# Mutating a minibinder against a CaMKII association-domain protein

The target was a calcium/calmodulin-dependent protein kinase II association-domain-containing protein from a Rhodospirillaceae bacterium.

Target sequence: MKAVEFAANWVGVVNKKSVTQILGLYSESATLLPTFSAVPAKGHNQIETYFRKLLSRDAVAVELDDGSVSVDDISANIRATYGTYTFLYSEQGVQKSFPARFTFVLDTDKLAPIIHHHSSLIPPSP

Starting binder sequence: SDEILLFRVLYYILNNDDMSDEQKVKNMRKFVIKMFPNISEKDLDDFMSAFKEVIKEMEENDEKDPQEYFDEKIELIDKLWKILVEILKKQ

Modelled complex:
Amino acid sequence: MKAVEFAANWVGVVNKKSVTQILGLYSESATLLPTFSAVPAKGHNQIETYFRKLLSRDAVAVELDDGSVSVDDISANIRATYGTYTFLYSEQGVQKSFPARFTFVLDTDKLAPIIHHHSSLIPPSP
Amino acid sequence: SDEILLFRVLYYILNNDDMSDEQKVKNMRKFVIKMFPNISEKDLDDFMSAFKEVIKEMEENDEKDPQEYFDEKIELIDKLWKILVEILKKQ
């Protein structure tokens, strides 16, 4: 799989809403700086806790911004894949939209390629 | 957990551009036998048949933009994962 394709696959896996499948993409020692928490999640136990909370939200989904993805080749097996996606969920029957910037650091030699994931809200406007 | 490992291996093999379709089938069969040494011939054959159909489906859509085909691909992987999880429950 090409590094530029990874974010679309990640979005698809998250939208299946299986924490088990999501964890399958993160290495055992991965670090996540998640969109909706100020606290980094390190390792599967903390990443699991974050995603269970995220997925408990009403009508939660993620949409990749097509064409937003770029890749930097850091080394032979390390890629930095970055772009934008949008989190959606409902509060009190009203759908809310949360655009975010992401970076995945992928180790292409690992079965579970994510070694680092940073996701932050995009400021509303300049 | 074993369910996490099943998804990792499915995802890795199906998305590996360095494996031929024949290598994907061979490696997946080897993994399933190693993971489930007491698997019935029927369950193994049923899973491997489903796995080959997924490879064929993905090959037939190889010319599509991968970013536009990702939902269909993830659905196919999810179906295979669920079959392996049901086999796991029999153990």

Nothing here was measured; every structure and every effect on binding is a computed prediction.

1. The first candidate combined I4V, Y12K and N15R in the binder's first helix. Ile4 had rested on target Thr20 and Leu23, Tyr12 on target Leu111, and Asn15 on target Met1, with a hydrogen bond between their backbones. The predicted effect was unfavorable, and the starting design remained the reference. Val4 and Lys12 kept the same partners. Arg15 kept the backbone bond and gained one to target Asn9, but it and binder Asp17 both stopped packing on Met1. A looser hold on the target's N-terminus may have contributed, though no mutation was isolated.

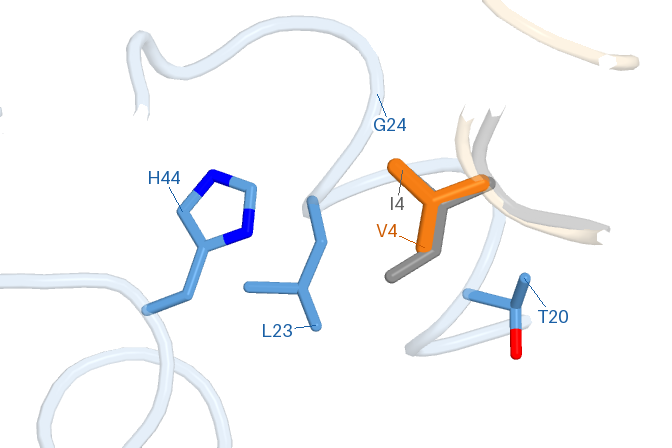
I4V beside target Thr20, Leu23, Gly24 and His44, with the old side chain gray, the new one orange and the target's residues blue. The close-ups each come from a single predicted structure, whose polar contacts are dashed; the text counts only contacts that most of the models share.

2. D78Y replaced an aspartate in the binder's fourth helix that formed a salt bridge with target Lys16 and a hydrogen bond to target Gln21. With this mutation, predicted binding came out far weaker than for the reference. No reliable bound arrangement emerged, probably because a bulky, neutral ring could not replace a compact carboxylate between those polar partners.

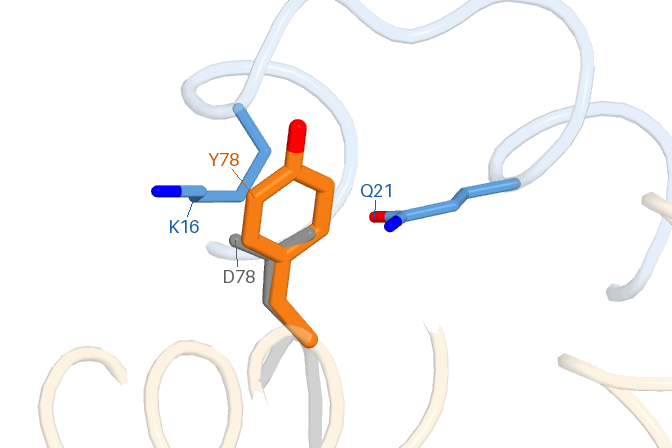
D78Y overlaid on the reference pose, with target Lys16 and Gln21.

3. Consider F7N, at a first-helix phenylalanine that lay against target Val13, Gln21 and Leu25. Relative to the reference, predicted affinity was sharply lowered. The binder had no well-defined placement, which suggested that this largely hydrophobic patch needed more nonpolar surface than asparagine offered.

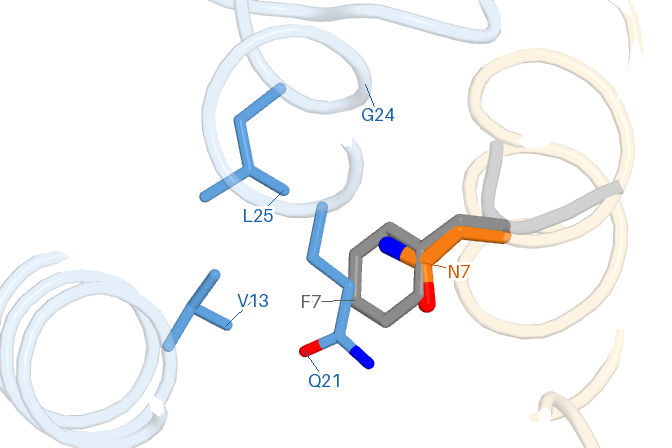
F7N overlaid on the reference pose, with target Val13, Gln21, Gly24 and Leu25.

4. E3R, F7Y and F70Y came together. Binder Glu3 had only grazed target Thr20, Phe7 had covered the patch around target Val13 and Leu25, and Phe70, in the fourth helix, had lain on target Ala8 and Gly12. The modelled effect was strongly unfavorable, and the docking became uncertain. Burying a hydroxyl at position 7 could have been costly, but the other mutations could not be excluded.

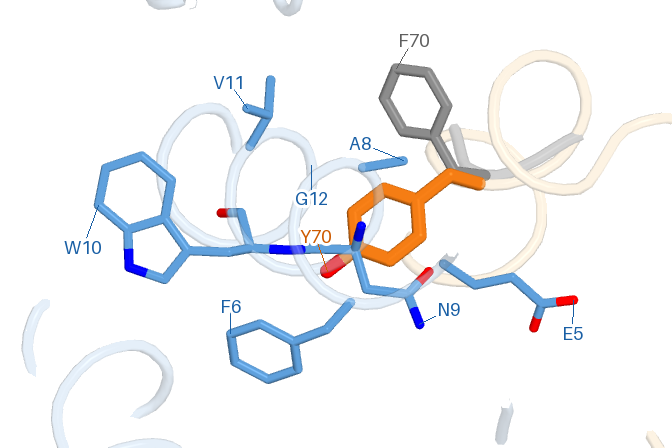
F70Y overlaid on the reference pose, with target residues including Glu5, Ala8, Asn9 and Gly12.

5. I74V shortened a fourth-helix side chain that touched target Asn9, Gly12, Val13 and Lys16. With it, computed binding came out stronger, and this candidate became the reference. Valine gave up Asn9 and kept the rest. Gly12 has no side chain and lets a neighboring helix approach closely, so a smaller hydrophobic residue plausibly sat more comfortably there.

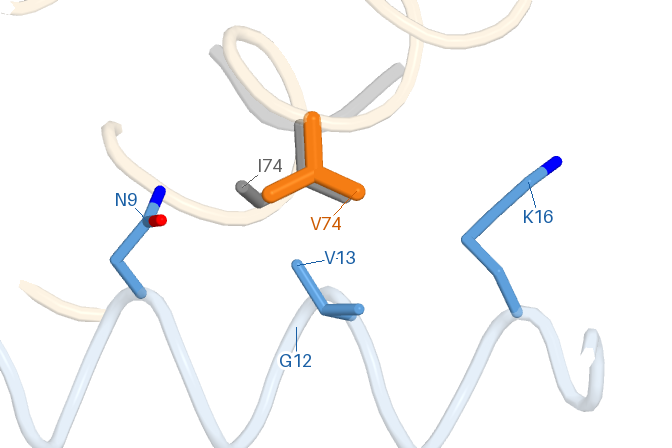
I74V with target Asn9, Gly12, Val13 and Lys16.

6. Consider W81H, farther along the same helix, where tryptophan covered target Thr20 and Gln21. Predicted affinity fell far below that of the reference. Histidine stayed against Gln21 and hydrogen-bonded to it, but no longer reached Thr20. The new bond apparently could not make up for the broad surface of the indole.

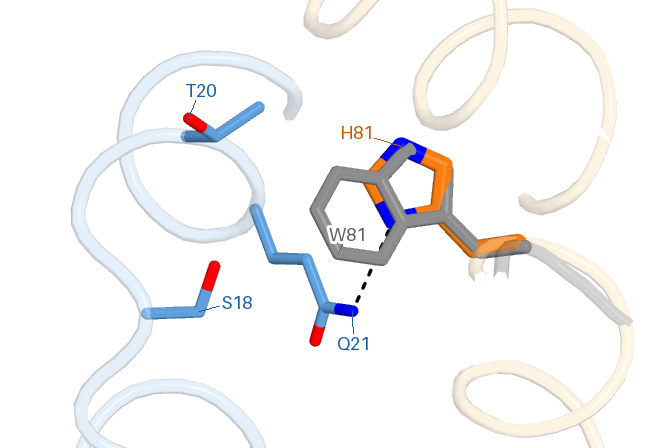
W81H with target Ser18, Thr20 and Gln21.

7. Y11N removed a first-helix ring that contacted target Met1, Asn9 and Leu25 and hydrogen-bonded to Asn9. The predicted effect was favorable, and Y11N joined I74V in the reference. Asn11 only brushed Asn9 and Leu25, while binder Phe70 now reached Met1 and binder Asp17 came near the like-charged target Glu5. The tyrosine may have been crowding its neighbors, but the contacts did not clearly explain the gain.

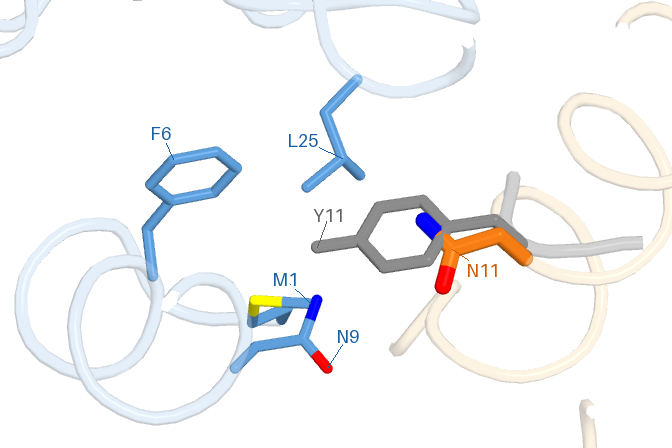
Y11N with target Met1, Phe6, Asn9 and Leu25.

8. The next candidate carried R8I, V74S and D78S. Binder Arg8 had lain on target Gly24 and Ala112, formed a salt bridge with Glu28, and hydrogen-bonded to His44 and the Tyr26 backbone. Binder Val74 had sat on target Gly12, Val13 and Lys16, and Asp78 had engaged target Lys16 and Gln21. With all three mutations, predicted binding came out far weaker than for the reference. No dependable complex was found. Both helices had lost interacting groups at once, so the cost could not be apportioned.

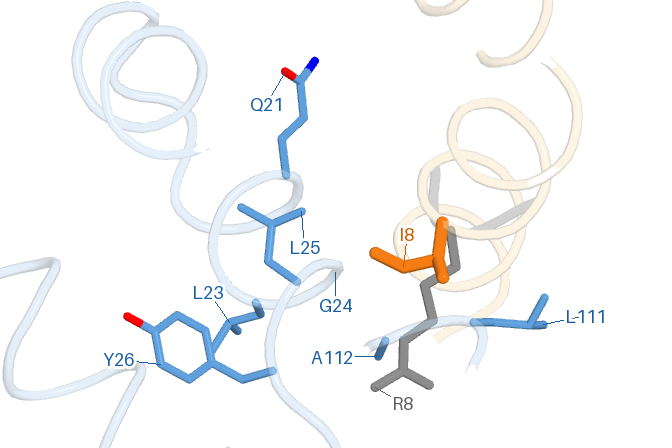
R8I overlaid on the reference pose, with target residues including Gly24, Tyr26 and Ala112.

9. Consider F70Y alone, at a binder ring that now touched target Met1, Glu5, Ala8 and Asn9. Predicted affinity was essentially neither raised nor lowered, and the reference stood. Tyrosine kept those contacts and added a hydrogen bond to Glu5, which may have done little more than replace bonds to water. This tolerance made F70Y a less likely cause of the loss in candidate 4.

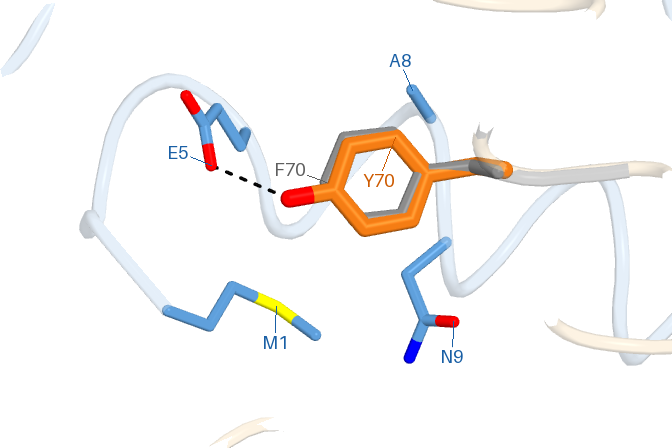
F70Y with target Met1, Glu5, Ala8 and Asn9.

10. V74F put an aromatic ring where the binder's valine met target Gly12, Val13 and Lys16. The computed effect was strongly unfavorable. Phe74 also reached target Asn9, but binder Gln67 lost its hydrogen bond to the target Ala8 backbone, Phe70 left target Met1, and Arg8 lost its bond to target His44. The ring probably pushed the helices out of their close fit, in keeping with the preference for valine over isoleucine.

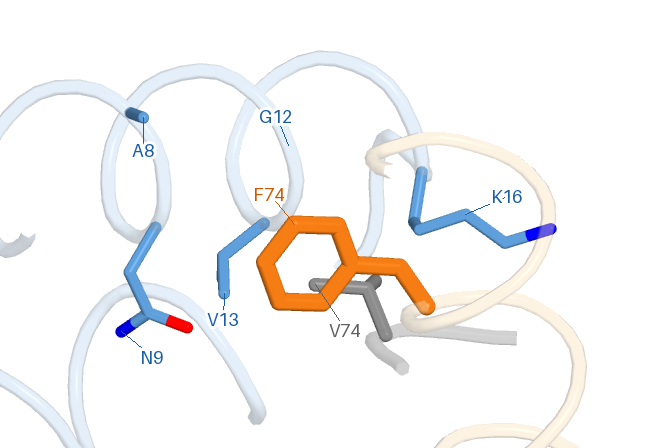
V74F with target Ala8, Asn9, Gly12, Val13 and Lys16.

11. R8F replaced the binder arginine that lay on target Gly24 and Ala112 and made polar contacts with Glu28, His44 and the Tyr26 backbone. With it, modelled binding came out far weaker than for the reference. The binder found no convincing position, perhaps because a rigid ring could not hydrogen-bond to the polar groups it would have covered.

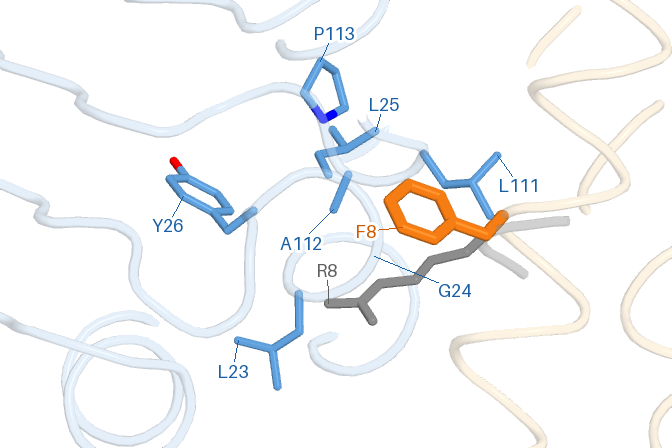
R8F with target residues including Gly24, Tyr26, Leu111 and Ala112.

12. Consider F7Q, R8S and D71N together. Binder Phe7 had contacted target Val13 and Gln21, Arg8 had reached from target Gly24 to Glu28 and His44, and Asp71 had just skimmed target Gly12. Relative to the reference, predicted affinity was greatly lowered, and the binding mode was unresolved. Losing the ring at position 7 could have been enough, judging by F7N, though this candidate did not separate the three.

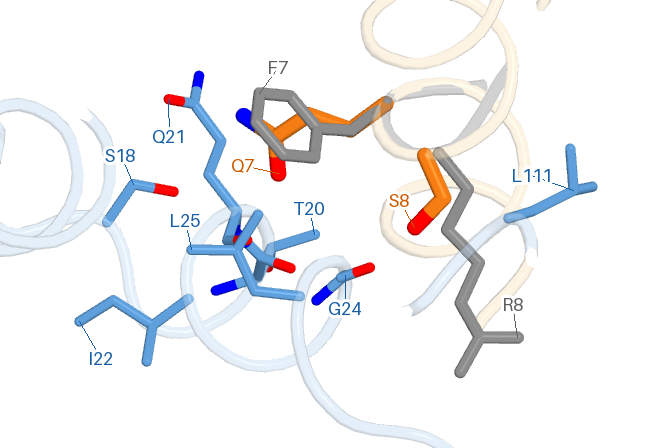
R8S and F7Q overlaid on the reference pose, with target residues including Gln21, Gly24, Leu25 and Leu111.

13. F7S by itself exchanged the binder's ring on target Val13 and Gln21 for a small hydroxyl-bearing side chain. The predicted effect was strongly unfavorable. As with asparagine, no trustworthy pose resulted, reinforcing the inference that Phe7 was a hydrophobic anchor.

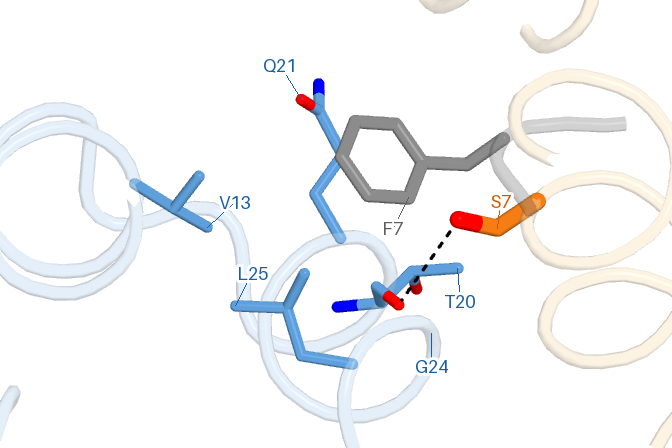
F7S with target Val13, Thr20, Gln21, Gly24 and Leu25.

14. R8Q, E63S and F70Y were combined. Binder Arg8 had held its polar network beside target Gly24, Glu63 lay in a loop without persistent target contact, and Phe70 touched target Met1, Glu5, Ala8 and Asn9. With these mutations, predicted binding came out stronger, and all three entered the reference. Gln8 gave up arginine's network, stayed on Gly24 and hydrogen-bonded to its backbone. Ser63 remained uninvolved, and Tyr70 again bonded to Glu5. Since F70Y alone had been neutral, R8Q was a plausible contributor, but it was not isolated. The Glu28 salt bridge was evidently dispensable in this combination.

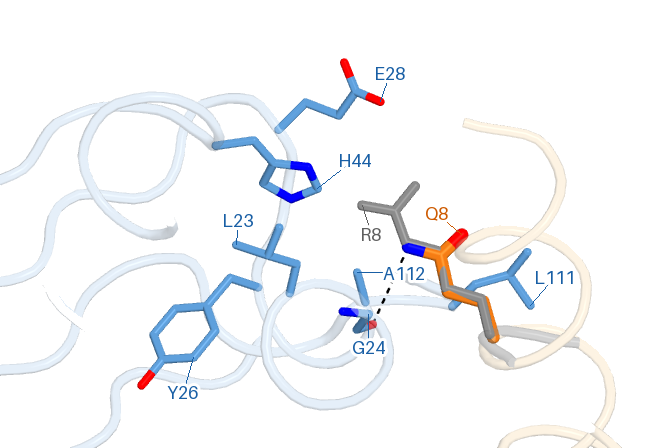
R8Q with target residues including Gly24, Tyr26, Glu28 and His44.

15. Consider E75Y, at a fourth-helix glutamate that formed a salt bridge with target Lys16. Predicted affinity was about unchanged, and the reference kept Glu75. Tyrosine made only glancing contact with the lysine. The lost bridge probably mattered little because binder Asp78 was still there to pair with Lys16.

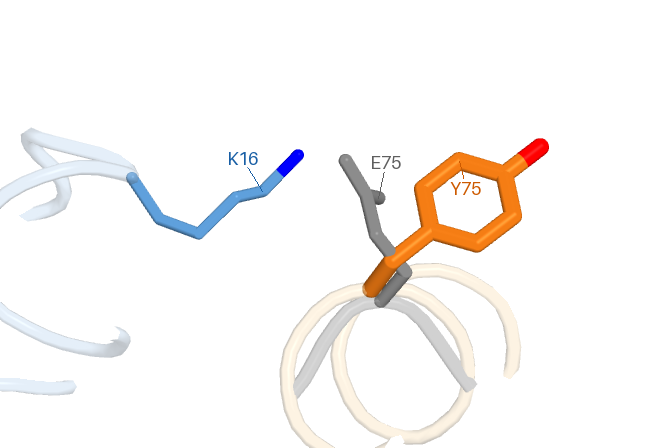
E75Y with target Lys16.

16. F7L, Y12Q and E75Q came as a set. Binder Phe7 had covered target Val13, Gln21, Gly24 and Leu25, Tyr12 had rested on target Leu111, and Glu75 had paired with target Lys16. The computed effect was strongly unfavorable, leaving no clear docking arrangement. Position 75 had just tolerated losing its charge, so suspicion fell on the two aromatic residues. Leucine may have been too small a substitute for Phe7, but that was not tested alone.

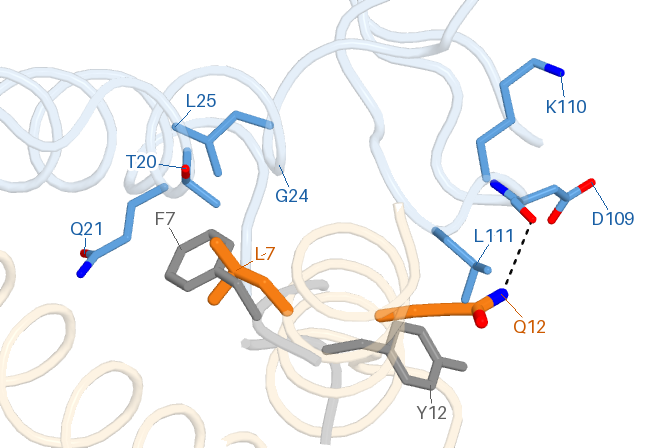
F7L and Y12Q with target residues including Gln21, Gly24, Leu25 and Leu111.

17. Another candidate carried N11M, Q67Y and D78V. Binder Asn11 had been in marginal contact with target Asn9 and Leu25. Gln67 had lain against target Ala8 and Val11, hydrogen-bonding to the Ala8 backbone, and Asp78 had held target Lys16 and Gln21. With these mutations, predicted binding came out far weaker than for the reference, and no pose could be assigned with confidence. Losing Asp78 was a likely factor, given D78Y, although added bulk at 11 or 67 might also have hurt.

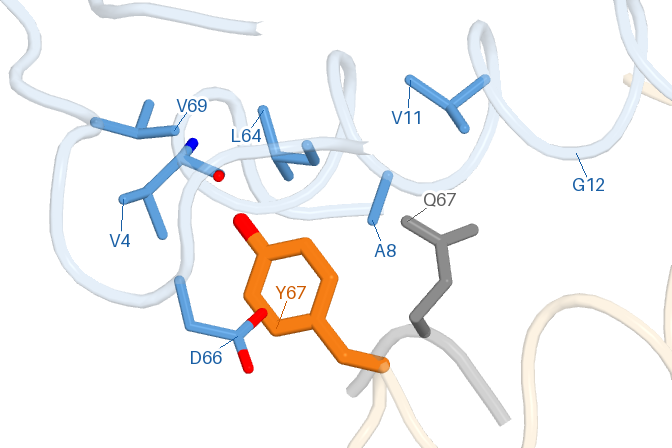
Q67Y overlaid on the reference pose, with target residues including Ala8, Val11 and Gly12.

18. Consider Q8L, at the binder glutamine that lay on target Gly24 and hydrogen-bonded to its backbone. Relative to the reference, predicted affinity was sharply lowered. The complex lost its defined geometry. Leucine is close to glutamine in size but has no polar tip, so this result, like R8F, pointed to a need for side-chain hydrogen bonding at position 8.

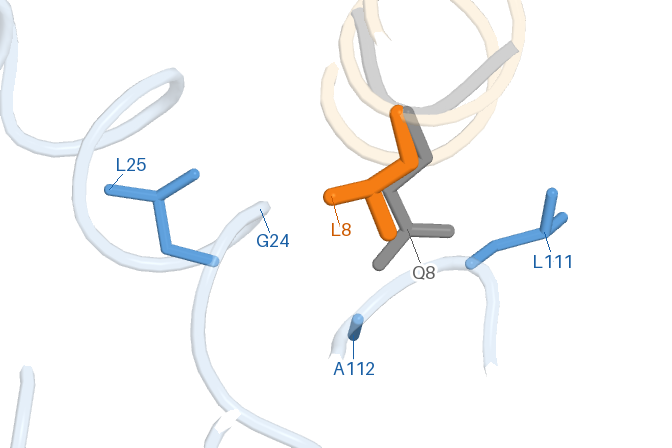
Q8L with target Gly24, Leu25, Leu111 and Ala112.

The best design was candidate 14, carrying R8Q, Y11N, E63S, F70Y and I74V. It was predicted to bind far better than the starting design, with a confidently modelled interface.

Final binder sequence: SDEILLFQVLNYILNNDDMSDEQKVKNMRKFVIKMFPNISEKDLDDFMSAFKEVIKEMEENDSKDPQEYYDEKVELIDKLWKILVEILKKQ

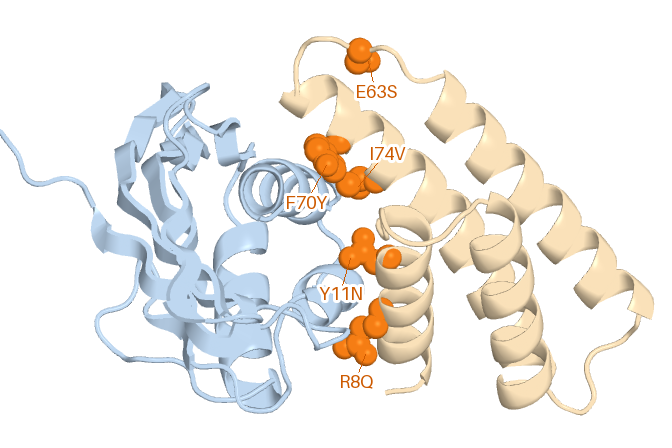
The whole final complex, with the target pale blue, the binder pale orange and the side chains that differ from the start as orange spheres.

Against this target, the predictions favored an interface carried by the binder's first and fourth helices. On the first, they favored phenylalanine at 7, over target Val13, Gln21 and Leu25, and a long hydrogen-bonding side chain at 8, glutamine or arginine, beside target Gly24. At 11, the smaller asparagine was preferred to tyrosine. On the fourth helix, they favored a small hydrophobic residue at 74 against target Gly12 and Val13, aspartate at 78 for target Lys16 and Gln21, and tryptophan at 81 across target Thr20 and Gln21. Position 70 accepted phenylalanine or tyrosine, and 75 did not need its charge.

The changes to avoid, by these predictions, were small polar residues at 7, purely hydrophobic ones at 8, a bulky ring at 74, loss of the carboxylate at 78 and a smaller ring at 81. Extra contacts were no guarantee of stronger predicted binding, and close fit appeared to matter more.